The target is the LPS export ABC transporter periplasmic protein LptC from a Flavobacteriales bacterium.

Target sequence: MRTIGILSILTLLLASCSSNRMLFTVDTKQMIEKAGVQVSQVQFYNSEEIVLARQISKEEVKVAEGKVRIENGRNIEEIIIPANTPGICEMNDEKTLKVSFDSGDGKSIPFLVERRNDMVVEGSYFKIGAKEWTRSDRGRRIGKLDYEGNIYNIVRGSEARLMIDKATLNKVNRKTKVAKGRKL

Starting minibinder: QADALYARYERAFALYARANEEYLRTDDDDGELARRRRRRVRRRYADYMRADRRYRRYIERDLIRELIREQ

Predicted structure:
């Protein structure tokens, strides 16, 4: 029973993953909320692969849950969230959605309303945020975020944005239809 | 170079986002227009993913080495 259900979910994701997903905007969030739908009831997806990395000790390698690789003689643990991974919003306010793509405590990732010229507009997306941004030698920003009680650096996906299925939006639009009125 | 790869990535994303917005505004999901806009979204997303992979391949090692140096 569970195996059949898992296969069905994977099949549906593969069939619809690239062509039916829409970038999630402030306008779309407002429409969902106006329709009485909670953001926690919406299936989200990430637009880009996200890779979180941190240096770990030899002792930590033995219990690491992420992929461990060696770079310059140091142990690096990576958490990989492929593009189009399904996620659930666990916290929502006007400017922040915290979305988890994996079960477990402390696995939500913040997505912040993207500002344009210090303004938030209706077409603004929700882009991966960080607790802190530092500057690389090449001028690229390196984000830091909490994941499972540890500080990770965003080494891939620093421009990742939230997406939803267009089918979800179509369903919400049907709930919010307004009579067009009759003109004399 | 990294700047050129990033610029290509930014342009690919902008084209995908524009195609995405056009498709979002399509009222009839069963029509010829919807099918054409879906195909464009698919193409632009593939281009965006390709540009993202090329950019990431170039800079990921540098970002990890920065992480190590900051220890």
């Amino acid at each position: 029973m569970r195996t059949i259900g898992i296969l069905s979910i994977l099949t549906l994701l593969l069939a619809s993953c690239s062509s039916n997903r829409m970038l999630f905007t402030v306008d779309t969030k407002q429409m969902i909320e106006k329709a009485g739908v909670q953001v926690s009831q919406v299936q989200f997806y990430n637009s880009e692969e996200i890779v979180l990395a941190r240096q770990i000790s030899k002792e930590e390698v033995k219990v690491a849950e992420g992929k461990v690789r060696i770079e310059n003689g140091r142990n690096i643990e990576e958490i990989i969230i492929p593009a189009n991974t399904p996620g659930i919003c666990e916290m929502n306010d006007e400017k922040t959605l915290k979305v988890s793509f994996d079960s477990g405590d402390g696995k939500s990732i913040p997505f912040l309303v993207e500002r344009r010229n210090d303004m938030v507009v209706e077409g603004s997306y929700f882009k991966i945020g960080a607790k802190e941004w530092t500057r690389s030698d090449r001028g690229r920003r390196i984000g830091k975020l909490d994941y499972e009680g540890n500080i990770y650096n965003i080494v891939r996906g620093s421009e990742a944005r939230l997406m939803i299925d267009k089918a979800t939006l179509n369903k919400v639009n049907r709930k919010t239809k307004v009579a067009k009125g009759r003109k004399l | 170079q990294a700047d050129a790869l990033y610029a290509r990535y930014e342009r690919a994303f902008a084209l995908y986002a524009r195609a995405n917005e056009e498709y979002l505004r399509t009222d009839d999901d069963d029509g010829e227009l919807a099918r054409r806009r879906r195909r464009r979204v698919r193409r632009r997303y593939a281009d965006y993913m390709r540009a993202d992979r090329r950019y990431r391949r170039y800079i990921e090692r540098d970002l990890i080495r920065e992480l190590i140096r900051e220890q």

Every structure and effect reported here rests on computational prediction, not measurement.

## Step 1: Leu24 to Phe

Leu24, in the binder's first helix, rests against target Met22 and Leu169. The Phe variant is predicted to bind better and becomes the current lead. Phe24 keeps both partners, so the larger ring probably covers this hydrophobic patch more fully, although contacts also shift along the second helix.

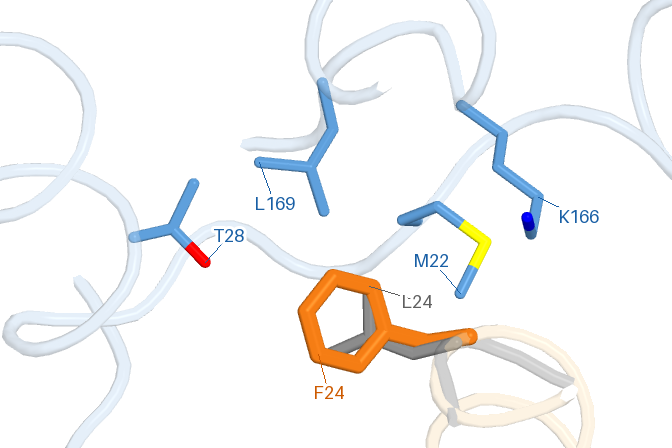
Leu24 to Phe, with the old side chain gray, the new one orange, and target residues including Met22, Lys166 and Leu169 blue. Only one of the repeated predictions is pictured each time, with dashes for its possible hydrogen bonds; the text counts only contacts that most of the models share.

## Step 2: Asp29 to Phe, Glu60 to Ile

Asp29, in the binder's loop, forms a salt bridge with target Lys166 and a hydrogen bond with Asn170. Glu60, in the second helix, pairs with target Arg156. With both changes, the binder is expected to hold far more loosely, and the lead stands. Phe29 lies against target Lys166, while Ile60 finds no steady partner. Removing two acids that face basic residues may be costly, but neither change is tested alone.

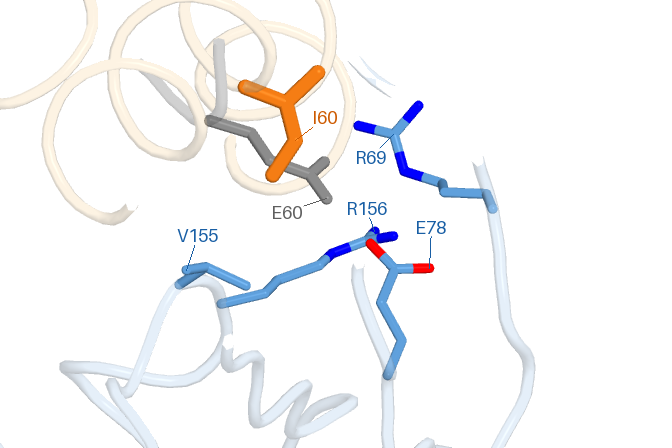
Glu60 to Ile, with target Arg69, Glu78, Val155 and Arg156.

## Step 3: Tyr23 to Arg, Leu63 to Phe

In the first helix, Tyr23 touches target Met22 and Lys166; in the second, Leu63 sits on target Ile142 and Val155. The pair yields a much weaker predicted grip than the current lead's and is dropped. Arg23 trades its packing for a hydrogen bond to the backbone of target Ser19. Phe63 keeps both partners and adds target Asn153, but neighboring binder Ile64 loses Val155. Either lost packing at 23 or crowding at 63 could be responsible.

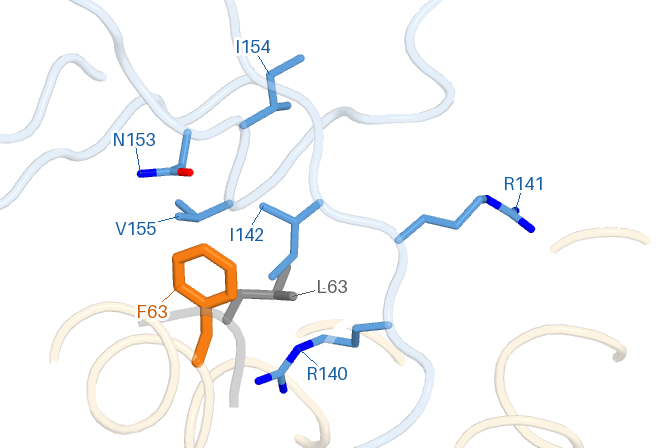
Leu63 to Phe, with target Ile142, Asn153 and Val155.

## Step 4: Glu60 to His

Binder Glu60 bridges to target Arg156 but also lies near the like-charged Glu78. In predicted binding, the His variant roughly matches the current lead, and it is not adopted. His60 hydrogen-bonds to both residues and touches target Val155. These contacts, with less repulsion, may offset the missing salt bridge.

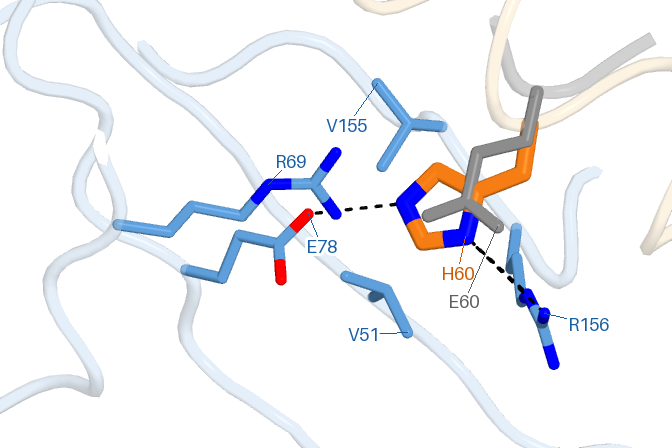
Glu60 to His, with target Glu78, Val155 and Arg156.

## Step 5: Ala2 to His, Glu60 to Asp

Ala2, at the start of the first helix, only grazes target Arg140, while Glu60 both packs and pairs with target Arg156. The binder carrying these changes falls far behind the current lead in modelled binding and is set aside. His2 brushes target Arg138, and the shorter Asp60 keeps the salt bridge without the packing. Binder Tyr48 also loses its hydrogen bond to target Ser47. These small shifts do not readily explain so large a loss.

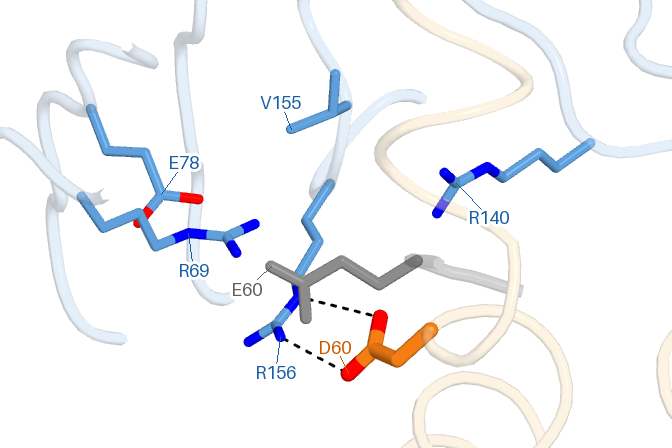
Glu60 to Asp, with target Glu78, Val155 and Arg156.

## Step 6: Tyr48 to Phe, Leu67 to Val

Both positions belong to the second helix. Tyr48 hydrogen-bonds to target Ser47 and Glu48, and Leu67 nestles among target Ala53, Arg54, Ile76 and Asn153. This variant is one to drop, with far worse predicted binding. It cannot be placed reliably on the target, so its contacts are unknown. Phe lacks the hydrogen-bonding hydroxyl and Val has less reach than Leu; either could matter.

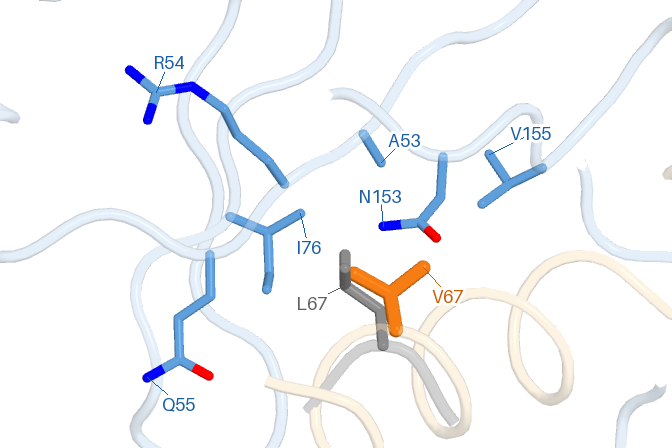
Leu67 to Val, with target Ala53, Arg54, Ile76 and Asn153.

## Step 7: Tyr9 to Lys, Ile64 to Lys

Tyr9, in the first helix, hydrogen-bonds to target Glu48 and lies against Glu159. Ile64, in the second, touches target Glu71 and Val155. Once both lysines are in, computed binding is far looser, and the lead is unchanged. No dependable bound arrangement emerges. Although both sites have acidic neighbors, positive charge apparently cannot replace the packing at one or both.

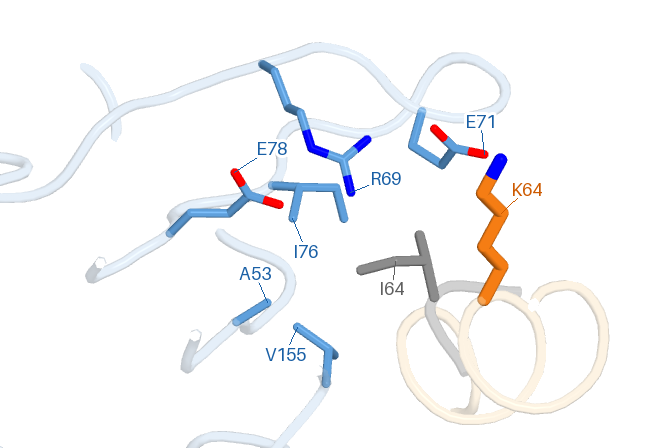
Ile64 to Lys, with target Glu71, Ile76, Glu78 and Val155.

## Step 8: Asn20 to Trp, Glu66 to Thr

The binder's Asn20, in the first helix, hydrogen-bonds to the backbone of target Arg21 and Leu23. Glu66, in the second, rests on target Ser136 and Ile142, near Asp137. Together the changes give a binder expected to grip far less firmly, and neither is kept. Its position on the target is uncertain. A bulky Trp plausibly disrupts the close backbone bonding, though Thr, a poor helix former, may contribute.

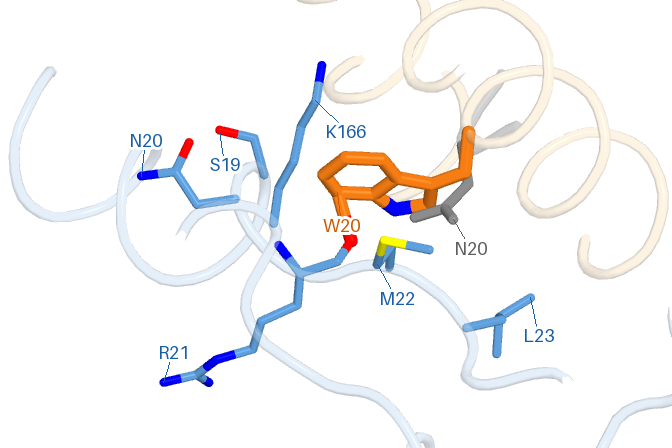
Binder Asn20 to Trp, with target Arg21, Met22 and Leu23.

## Step 9: Phe13 to Leu

Phe13, midway along the first helix, contacts target Leu23, Tyr125 and Arg161. Against the current lead, the Leu variant's predicted standing is far lower, so Phe stays. Leu13 only skims target Glu159 and Arg161. Hydrophobicity alone seems insufficient here: the site probably needs the ring's reach and flat face.

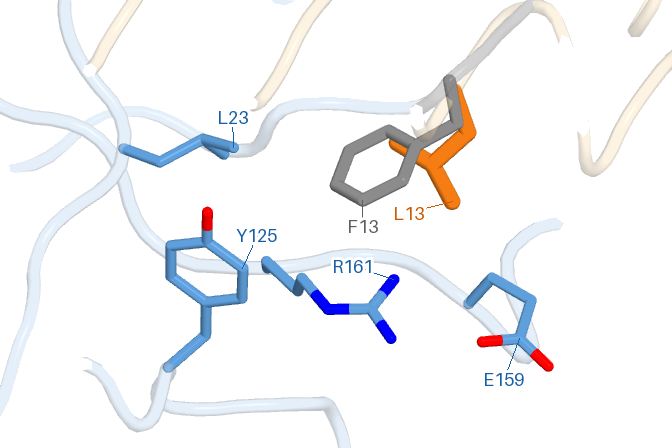
Phe13 to Leu, with target Leu23, Tyr125, Glu159 and Arg161.

## Step 10: Arg38 to His, Tyr48 to Lys

In the second helix, Arg38 makes only glancing contact with target Ser19 and Asn20, while Tyr48 bonds to target Ser47 and Glu48. A binder with both changes is predicted to underperform the current lead by a wide margin and is discarded. His38 hydrogen-bonds to target Asn20 and Lys48 gains a salt bridge with target Glu48, yet binder Phe13 leaves target Leu23 and Tyr125. The new polar contacts may come at the expense of more valuable packing.

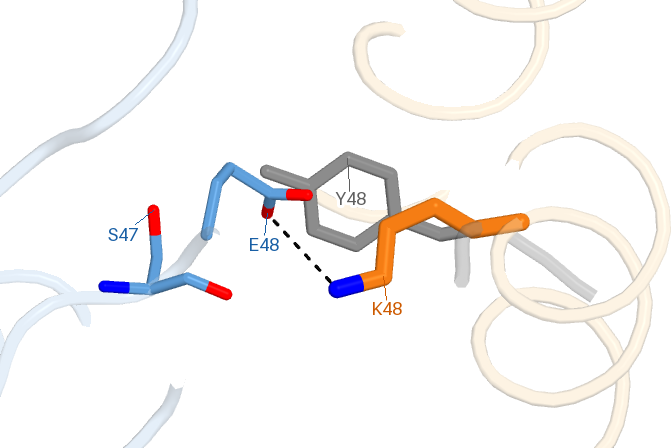
Binder Tyr48 to Lys, with target Ser47 and Glu48.

## Step 11: Ile68 to Arg

Ile68, near the end of the second helix, lies against target Glu71, Arg74 and Ile76. The Arg variant is rejected, as its modelled binding is far worse. The prediction settles on no trustworthy placement. Arg could in principle pair with target Glu71, but lost hydrophobic packing and repulsion from Arg74 probably outweigh that.

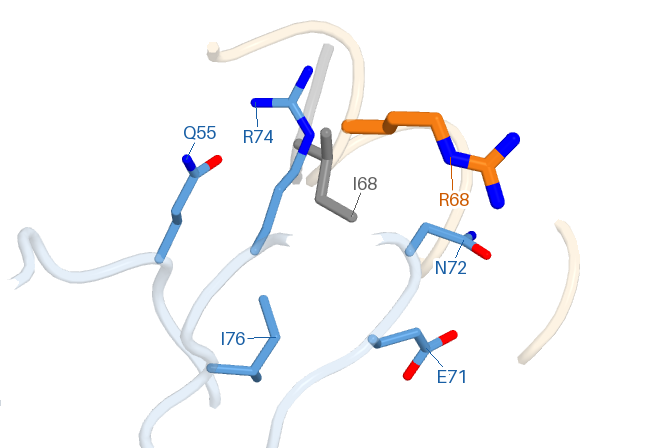
Ile68 to Arg, with target Glu71, Arg74 and Ile76.

## Step 12: Arg56 to Tyr, Ile64 to Tyr

Along the second helix, Arg56 leans on target Arg156, and Ile64 on target Glu71 and Val155. With both tyrosines in place, the binder is predicted to bind more tightly and becomes the current lead, retaining Phe24.

Tyr56 still contacts target Arg156, now without bringing two positive charges together, and binder Asp52 gains a salt bridge to that arginine. Tyr64 spreads across target Arg69, Glu71, Ile76 and Val155 and hydrogen-bonds to Glu78. A ring with a polar tip seems well suited to this mix of hydrophobic and charged strand residues, but the gain cannot be assigned to either change alone.

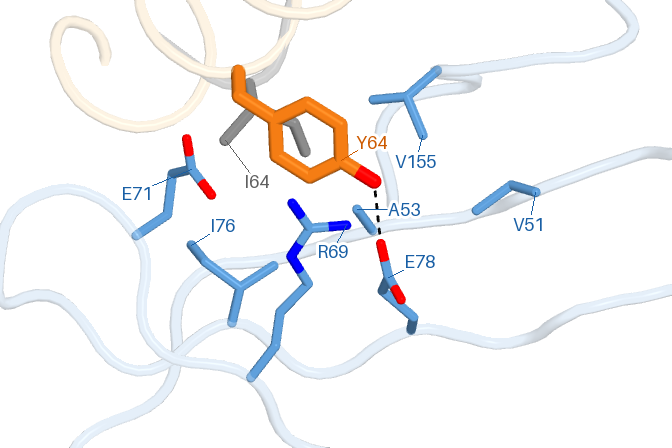
Ile64 to Tyr, with target Arg69, Glu71, Ile76, Glu78 and Val155.

## Step 13: Asp62 to Glu

Asp62, in the second helix, hydrogen-bonds to target Ser136 and touches Arg138. Lengthening it yields a predicted grip about as firm as the current lead's, so Asp remains. Glu62 keeps those contacts and reaches target Arg140 for a salt bridge, but also approaches Asp137. The attraction and repulsion may cancel.

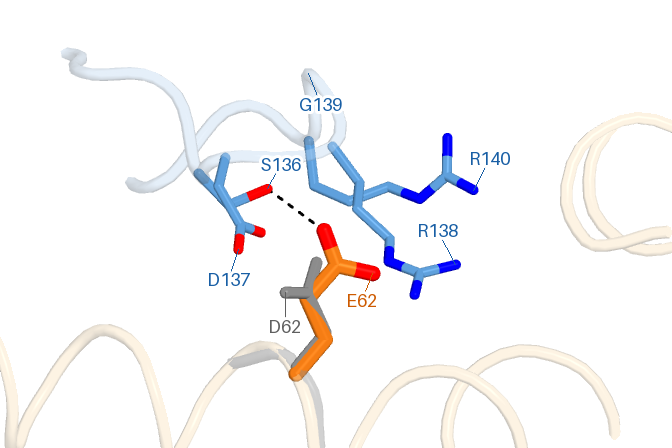
Asp62 to Glu, with target Ser136, Asp137, Arg138 and Arg140.

## Step 14: Phe13 to Ser, Tyr45 to Trp

Binder Phe13 sits among target Leu23, Tyr125 and Arg161. Tyr45, in the second helix, touches target Ser18 and hydrogen-bonds to Asn84 and the Ser47 backbone. This pair ranks below the current lead in computed binding and is not carried forward. Ser13 bonds to target Glu159 and Arg161 but gives up the ring's packing, while Trp45 retains only target Ser18. The new hydrogen bonds probably fail to repay the combined losses.

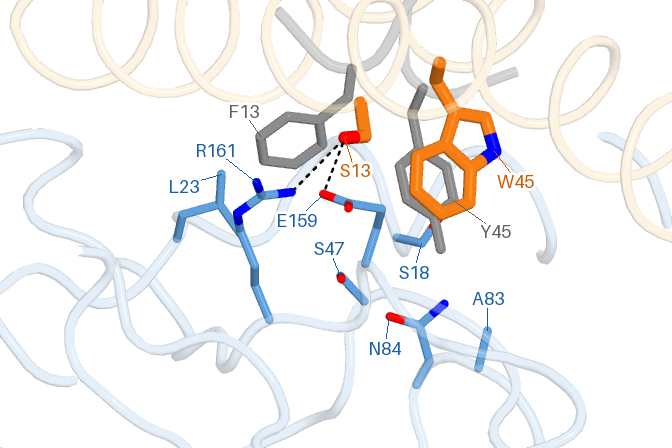
Tyr45 to Trp and Phe13 to Ser, with target Ser18, Leu23, Ser47, Asn84, Glu159 and Arg161.

## Step 15: Asp62 to Glu, Ile68 to Phe

In the current lead, Asp62 contacts target Ser136 and Arg138, and Ile68 contacts target Glu71 and Arg74. The binder carrying both changes is about level in predicted binding, and the lead holds. Glu62 pairs with target Arg138 and Arg140. Phe68 settles onto target Ala53, Arg54, Gln55 and Ile76, while binder Leu63 loses target Ile142. Since Glu62 alone makes little difference, position 68 appears to tolerate a larger hydrophobic group without benefiting from it.

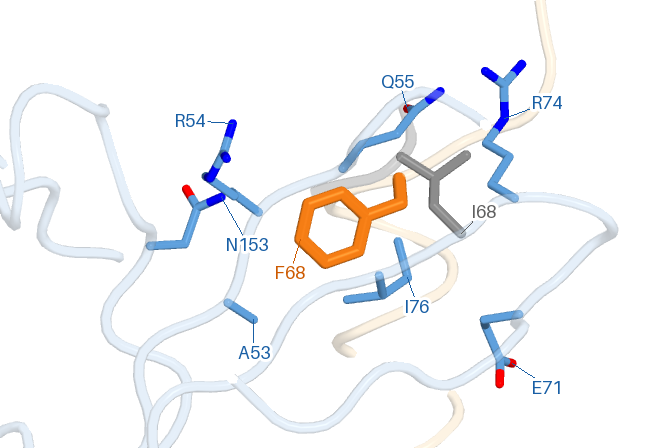
Ile68 to Phe, with target Ala53, Arg54, Gln55, Arg74 and Ile76.

## Step 16: Tyr23 to His

Binder Tyr23 now rests only on target Lys166. The His variant brings no clear predicted gain or loss and is left out. His23 hydrogen-bonds to target Asn20 and, through its own backbone, to target Lys166. These polar contacts may compensate for the lost packing.

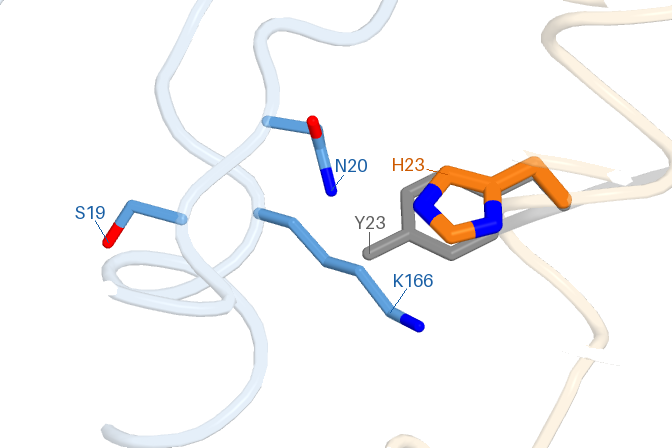
Tyr23 to His, with target Ser19, Asn20 and Lys166.

## Step 17: Tyr16 to Phe

Tyr16, in the first helix, lies on target Leu23. With Phe in its place, the binder is expected to bind much as before, and Tyr is retained. Phe16 keeps that contact and adds target Met163, which suggests that the hydroxyl is dispensable.

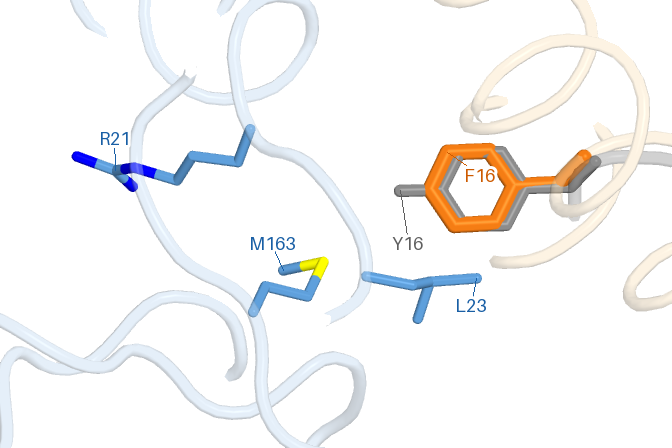
Tyr16 to Phe, with target Arg21, Leu23 and Met163.

## What the predictions favor

The best design is the lead from step 12, carrying Leu24 to Phe, Arg56 to Tyr and Ile64 to Tyr. It is predicted to bind better than the starting design, with a confidently modelled interface.

Final sequence: QADALYARYERAFALYARANEEYFRTDDDDGELARRRRRRVRRRYADYMRADRRYYRYIERDLYRELIREQ

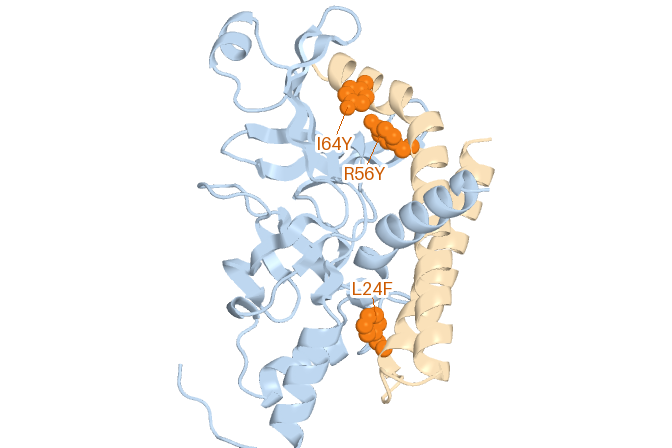
The final complex, with the target pale blue, the binder pale orange, and side chains that differ from the start as orange spheres.

On the binder's first helix, the predictions favor aromatic packing around target Met22, Leu23 and Tyr125. Phe beats Leu at both 13 and 24, each tested alone. Position 16 accepts Tyr or Phe, and 23 accepts Tyr or His. Binder Tyr9, Asn20, Tyr45 and Tyr48 supply hydrogen bonds that look worth preserving, though that evidence comes only from paired changes.

Toward the end of the second helix, they favor uncharged packing against the target's strands: Leu at 63 and 67, Ile or Phe at 68, and the Tyr56 and Tyr64 pair. Of these positions, only 68 is tested alone. Nearby polar sites allow some latitude, with Glu or His at 60 and either acid at 62.

The clearest changes to avoid are shrinking Phe13 and placing Arg at 68. Pairs that put Lys at 9, 48 or 64, or Ile or Asp at 60, also fare poorly. Across these models, a new salt bridge or hydrogen bond is no guarantee of better binding, especially when existing packing is lost.